# Side-chain replacements in a nanobody designed against ribosome-binding factor A

The surface covered by this nanobody combines an acidic loop with hydrophobic side chains from neighboring helices and a strand. It belongs to ribosome-binding factor A from an unclassified member of candidate division Zixibacteria. All structures and changes in binding described here are computed, not measured.

Target sequence: MEFSRVDRLQSQIIKEISDIVANELRDTPPAMITFTRAEISRDLKYAKVYFSVLGKDDDMTPSFEFLKRHAGVIRHMVGKRMRIRFTPEITFHFDTSTAHVMRINEILEQIKRDEKKP

Starting nanobody, 120 residues: QVQLQESGGGLVQAGGSLRLSCAASGSTSGIYSMGWYRQAPGKQRELLASITNRGRTWYADSVKDRFTISRDNAKNTVYLQINSLKPEDTAVYYCNSFTVGRGGTFTEYWGQGTQVTVSS

A model of the two together, with the target as the first chain:
Amino acid sequence: MEFSRVDRLQSQIIKEISDIVANELRDTPPAMITFTRAEISRDLKYAKVYFSVLGKDDDMTPSFEFLKRHAGVIRHMVGKRMRIRFTPEITFHFDTSTAHVMRINEILEQIKRDEKKP
Amino acid sequence: QVQLQESGGGLVQAGGSLRLSCAASGSTSGIYSMGWYRQAPGKQRELLASITNRGRTWYADSVKDRFTISRDNAKNTVYLQINSLKPEDTAVYYCNSFTVGRGGTFTEYWGQGTQVTVSS
């Protein structure tokens, strides 16, 4: 039962953040941002929110900077929408399991080759 | 373990141009993207332009028609050409890299910054 509640909170925070970023911020996102999962701490004080962007070759960096710049406003709106007394601190993270996987894997393979050179 | 060194800043009259350079050294094979930011006094640092390791570029709307980012892979150097400069472009300009490590984690590295001052 407790795991089901945390899963619902994680799903709800993704839904709210997605709507806020798409529709409620004064500034327009630099790309179509997709929020893929959230990991909320057991004490409910921290939320890691993972994202990617549409287009496998698109740079995720501008979207990351956009989310960091608006993190305070996003957190405030999440708290109001979800009617929670203490909104978790929200941090945004690249989702490395999505559309950019091939490019990231290429970098990791290059690092391995460089480390093995005599 | 990436080191970034900016150069090319200075004093310039409005309407002028500068070319900023950012040389990357150290463990550069993990670089995912490099970008140029600026921070004016009393303002938040803002991303101006970025370029990925595969050459995809991005520009902030405020500078899209005046700034051009490019890279020279052989020298591990990224450039920012800044044209039609205005006094409001006065700021410290920073180079940044996002670098992927062995665990697939991202680390940011920053240069020391280079001052651009645009006079009327």

Numbering is sequential along each chain and follows no antibody scheme. Each mutant is built from and compared with the current lead, initially the starting nanobody.

## Ile31→Val

Given Ile31→Val, binding is expected to be essentially unaltered. Both side chains at this CDR1 position only graze target Ile107, so the deleted methyl group probably contributes little.

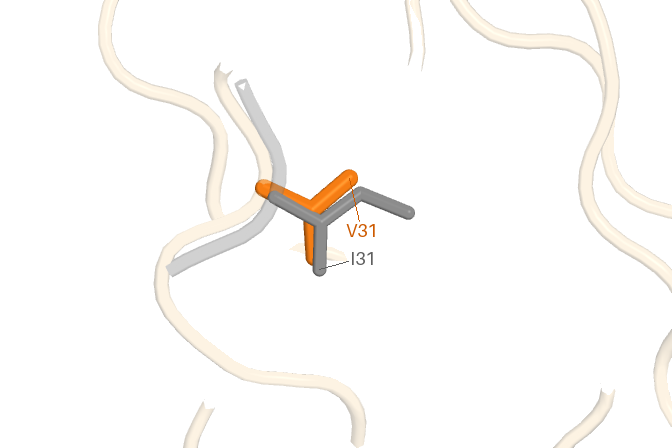
Ile31→Val, with the old side chain gray and the new one orange; target residues, blue in close-ups, are too distant to appear here. Only one of the repeated predictions is pictured each time, with dashes for its possible hydrogen bonds; the text follows the consensus of the predictions, so the two can differ.

## Glu108→His

Relative to the current lead, Glu108→His is predicted to bind far worse. In CDR3, Glu108 forms a salt bridge with target Lys68 while lying near the like-charged target Glu65. Histidine would relieve the repulsion but forfeit the bridge. The mutant cannot be placed reliably on the target, so the cause remains uncertain.

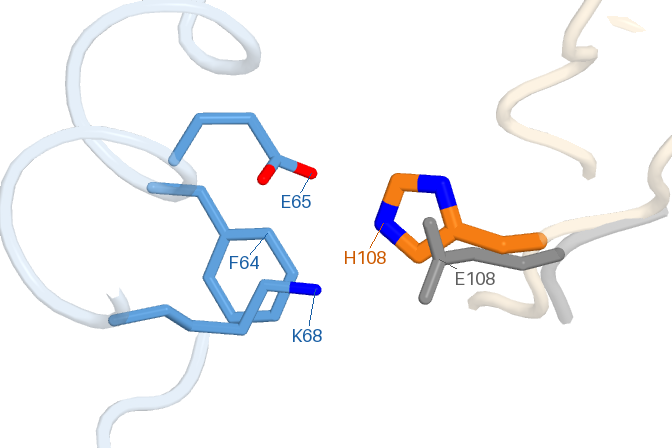
Glu108→His laid onto the lead's pose, with target Phe64, Glu65 and Lys68.

## Ser29→Asp

Ser29→Asp makes the predicted interaction much weaker. Ser29 in CDR1 hydrogen-bonds to target Asp114, and the mutant has no dependable pose. In this arrangement, aspartate would plausibly turn a hydrogen bond into repulsion between two carboxylates.

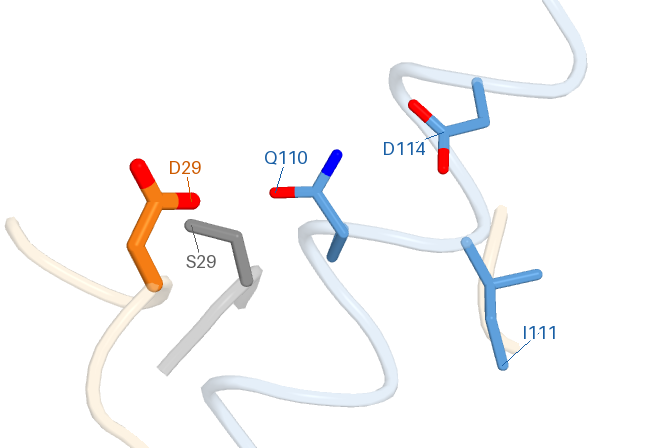
Ser29→Asp with target Gln110, Ile111 and Asp114.

## Tyr32→His

Tyr32→His, when placed in the current lead, shifts computed binding unfavorably. This CDR1 tyrosine hydrogen-bonds to the target's Met60 backbone and Arg103, and rests against target Arg103 and Ile107. The mutant's placement is uncertain, but the shorter histidine may be unable to span these partners.

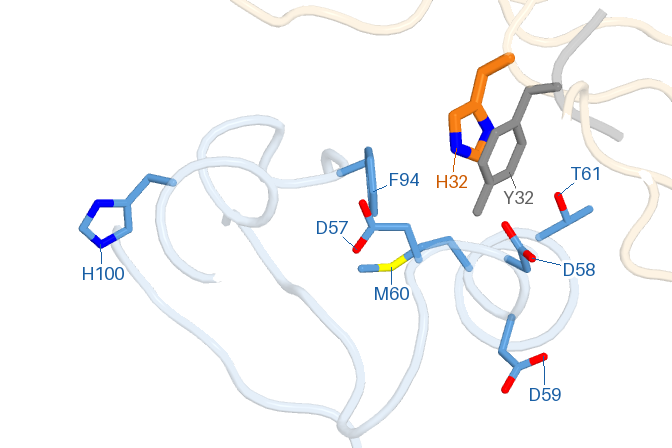
Tyr32→His with target Asp57 to Thr61, Phe94 and His100.

## Ser33→Gly

The Ser33→Gly mutant shows much poorer predicted binding. Ser33 in CDR1 hydrogen-bonds to target Thr61. No reliable complex emerges with glycine, which removes the hydroxyl and may also loosen the backbone.

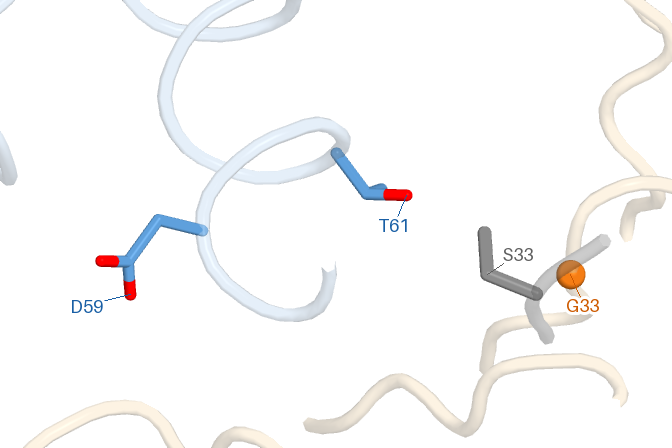
Ser33→Gly with target Asp59 and Thr61.

## Ser50→Leu

Given Ser50→Leu, binding is expected to be greatly diminished. Ser50 in CDR2 hydrogen-bonds to target Asp59. The mutant's pose is unresolved, but leucine cannot supply that bond and would probably crowd an acidic group with nonpolar bulk.

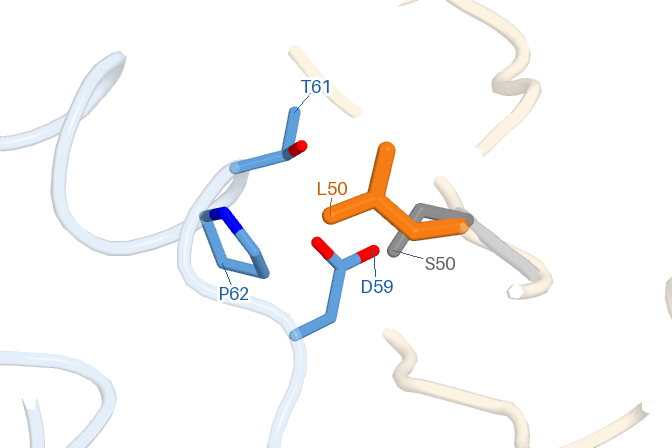
Ser50→Leu laid onto the lead's pose, with target Asp59, Thr61 and Pro62.

## Val100→Thr

Relative to the current lead, Val100→Thr is predicted to bind worse. Val100 in CDR3 sits against target Ile107 and Leu108, whereas the mutant's contacts cannot be assigned. Threonine is nearly the same shape as valine, which suggests that its hydroxyl suits this hydrophobic patch poorly.

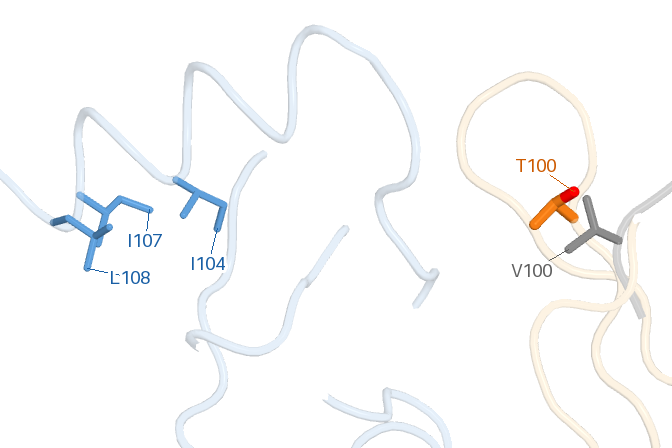
Val100→Thr with target Ile104, Ile107 and Leu108.

## Gly104→Phe

Gly104→Phe makes the modelled interaction weaker. The CDR3 glycine only brushes target Thr96 and Leu108, while phenylalanine packs against both and against target Ile104. The added contacts do not explain the loss; one possibility is that the loop depends on glycine's backbone freedom.

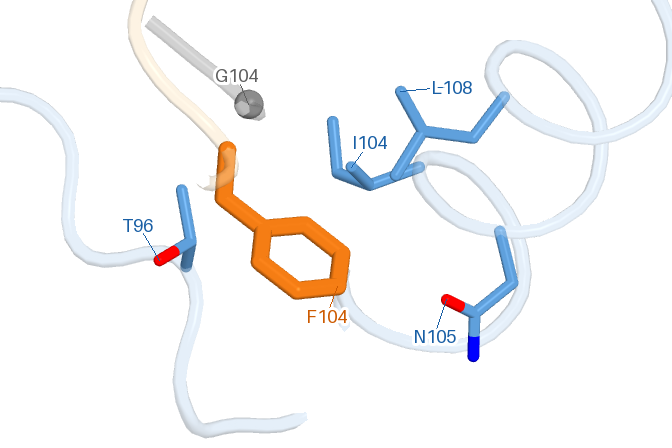
Gly104→Phe with target Thr96, Ile104, Asn105 and Leu108.

## Asn53→Ser

Asn53→Ser leaves predicted binding about where it was. Asn53 in CDR2 makes only marginal contact with target Arg103 and Ile107, and serine has no consistent partner, so little seems to be lost. The lead retains asparagine.

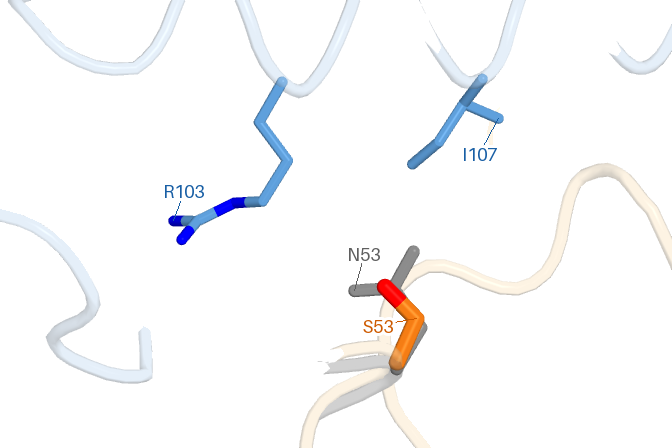
Asn53→Ser with target Arg103 and Ile107.

## Ser33→Tyr

The Ser33→Tyr mutant shows far poorer computed binding. It gives no trustworthy pose, and the aromatic ring is probably too large for the space in which serine bonds to target Thr61.

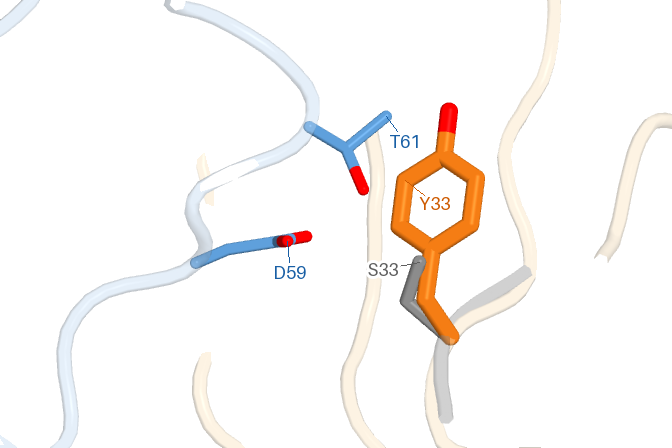
Ser33→Tyr laid onto the lead's pose, with target Asp59 and Thr61.

## Trp58→Tyr

Given Trp58→Tyr, binding is expected to fall sharply. Trp58 in CDR2 lies against target Pro30 and Pro62, and proline rings pair well with aromatic faces. The mutant cannot be positioned with confidence, but tyrosine's smaller ring may cover these prolines less effectively.

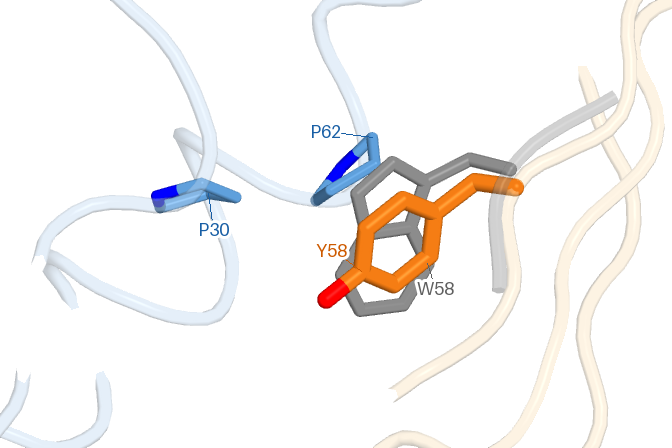
Trp58→Tyr with target Pro30 and Pro62.

## Ser33→His

Relative to the current lead, Ser33→His is predicted to bind far worse. Histidine can form hydrogen bonds, yet its rigid ring may not fit where serine meets target Thr61. No reliable pose is available to check this.

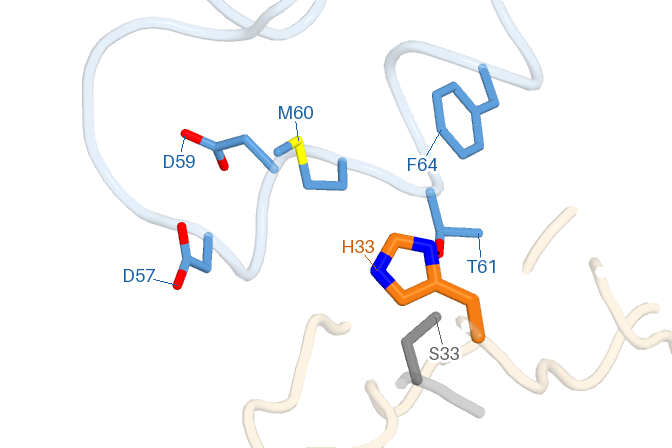
Ser33→His with target Asp57, Asp59, Met60, Thr61 and Phe64.

## Tyr32→Gln

Tyr32→Gln makes the predicted interaction much weaker, and the bound arrangement is uncertain. Glutamine keeps hydrogen-bonding groups but lacks the ring that rests on target Arg103 and Ile107. Together with the milder loss for histidine, this suggests that aromatic packing matters here.

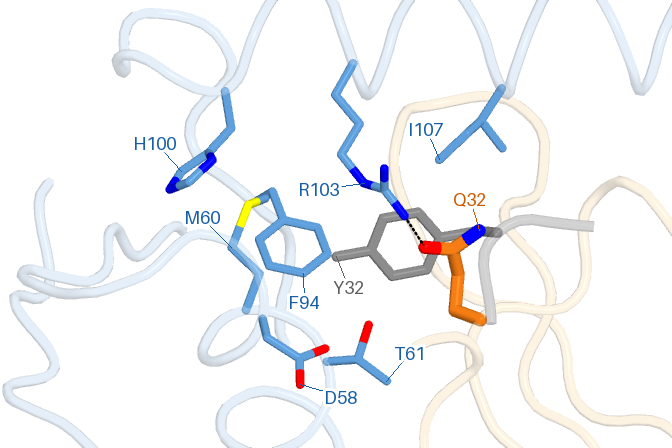
Tyr32→Gln with target residues including Met60, Phe94, Arg103 and Ile107.

## Ser33→Asn

Ser33→Asn, when placed in the current lead, shifts predicted binding favorably. Asparagine preserves the hydrogen bond to target Thr61, adds one to target Asp59 and packs against that aspartate. Its compact amide appears to reach both partners without the bulk of a ring. Elsewhere, binder Glu108 loses its salt bridge to target Lys68, so that bridge seems dispensable in this setting. This mutant becomes the current lead.

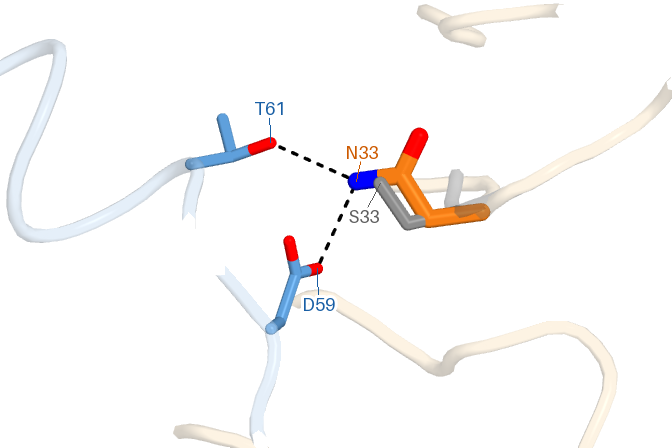
Ser33→Asn with target Asp59 and Thr61.

## Asn53→Ser

Built on the lead carrying Asn33, the Asn53→Ser mutant shows far poorer predicted binding. Asn53 has no persistent target contact here, whereas serine gains a hydrogen bond to target Arg103, so the contacts do not account for the loss. A replacement that is neutral in one background can evidently be costly in another. Asn53 stays.

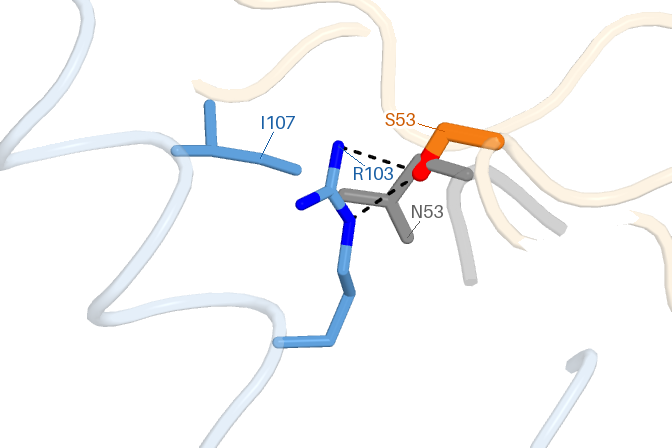
Asn53→Ser beside target Arg103 and Ile107.

## Ser50→Lys

Given Ser50→Lys, binding is expected to be greatly diminished. Lysine could in principle pair with target Asp59, serine's hydrogen-bond partner, but no dependable complex results. The similar outcome with leucine suggests that this position has little room, whatever the charge.

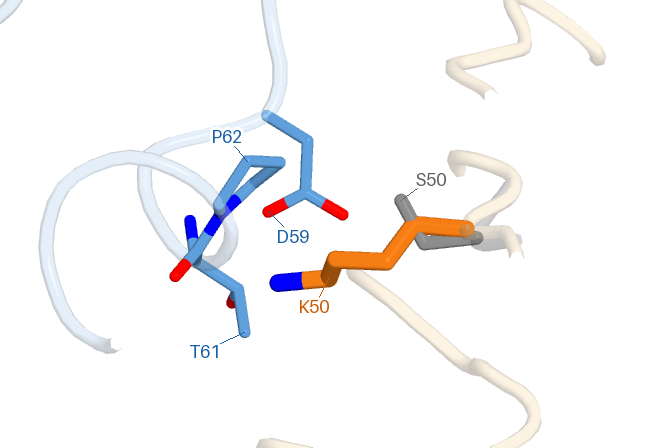
Ser50→Lys laid onto the lead's pose, with target Asp59, Thr61 and Pro62.

## Ser29→Asp

Relative to the current lead, which carries Asn33, Ser29→Asp is predicted to bind better. Ser29 no longer has a steady bond to target Asp114, and the new aspartate rests against target Ile111. Binder Tyr32 also gains packing against target Met60, Phe94 and His100. A shifted interface may spare aspartate the repulsion suspected in the starting design, and part of the benefit may come through Tyr32. The replacement is carried forward.

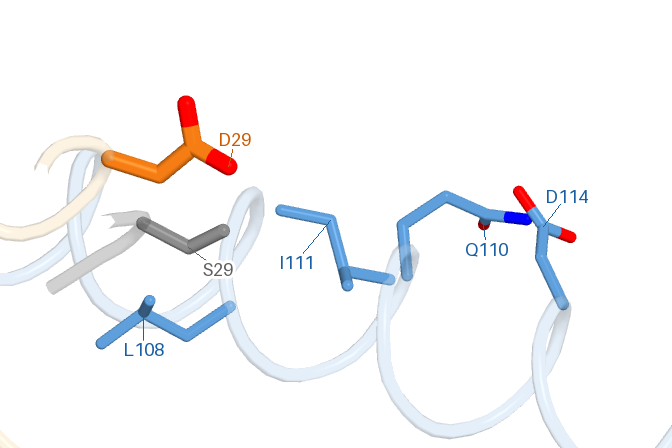
Ser29→Asp with target Leu108, Gln110, Ile111 and Asp114.

## Ser29→Asp/Ser33→Asn

The best design overall is Ser29→Asp/Ser33→Asn. It is predicted to bind far better than the starting nanobody, and its interface is modelled with moderate confidence.

Final sequence: QVQLQESGGGLVQAGGSLRLSCAASGSTDGIYNMGWYRQAPGKQRELLASITNRGRTWYADSVKDRFTISRDNAKNTVYLQINSLKPEDTAVYYCNSFTVGRGGTFTEYWGQGTQVTVSS

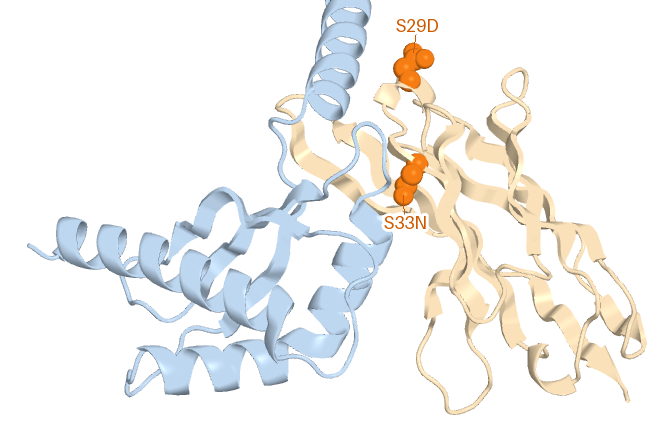
The final complex, with the target pale blue, the binder pale orange and the Ser29→Asp/Ser33→Asn side chains as orange spheres.

At the target's acidic loop, the predictions favor compact hydrogen-bond donors flanked by positive charges. Binder Asn33 links target Asp59 and Thr61, binder Ser50 bonds to Asp59, and binder Arg54 and Arg56 form salt bridges with target Asp57 and Asp58. On the adjoining helix, binder Trp58 and Leu47 cover target Pro62, and binder Tyr37 bonds to target Glu65.

At the hydrophobic surface, they favor aromatic and aliphatic partners. Binder Tyr32 packs against target Met60, Phe94, His100 and Ile104, while binder Phe98, Val100 and Phe106 together cover target Phe64, Phe94, Val101 and Ile104. The roles of the binder's arginines, phenylalanines, Tyr37 and Leu47 rest on modelled contacts alone, since none is replaced here.

The predictions disfavor glycine or the tested aromatic rings at binder position 33, long side chains at 50, smaller substitutes for Tyr32 or Trp58, a hydroxyl at 100, phenylalanine at 104 and histidine at 108. Other preferences depend on context: Asp29 is favored with Asn33 but not with Ser33, and Asn53 is best retained once Asn33 is present.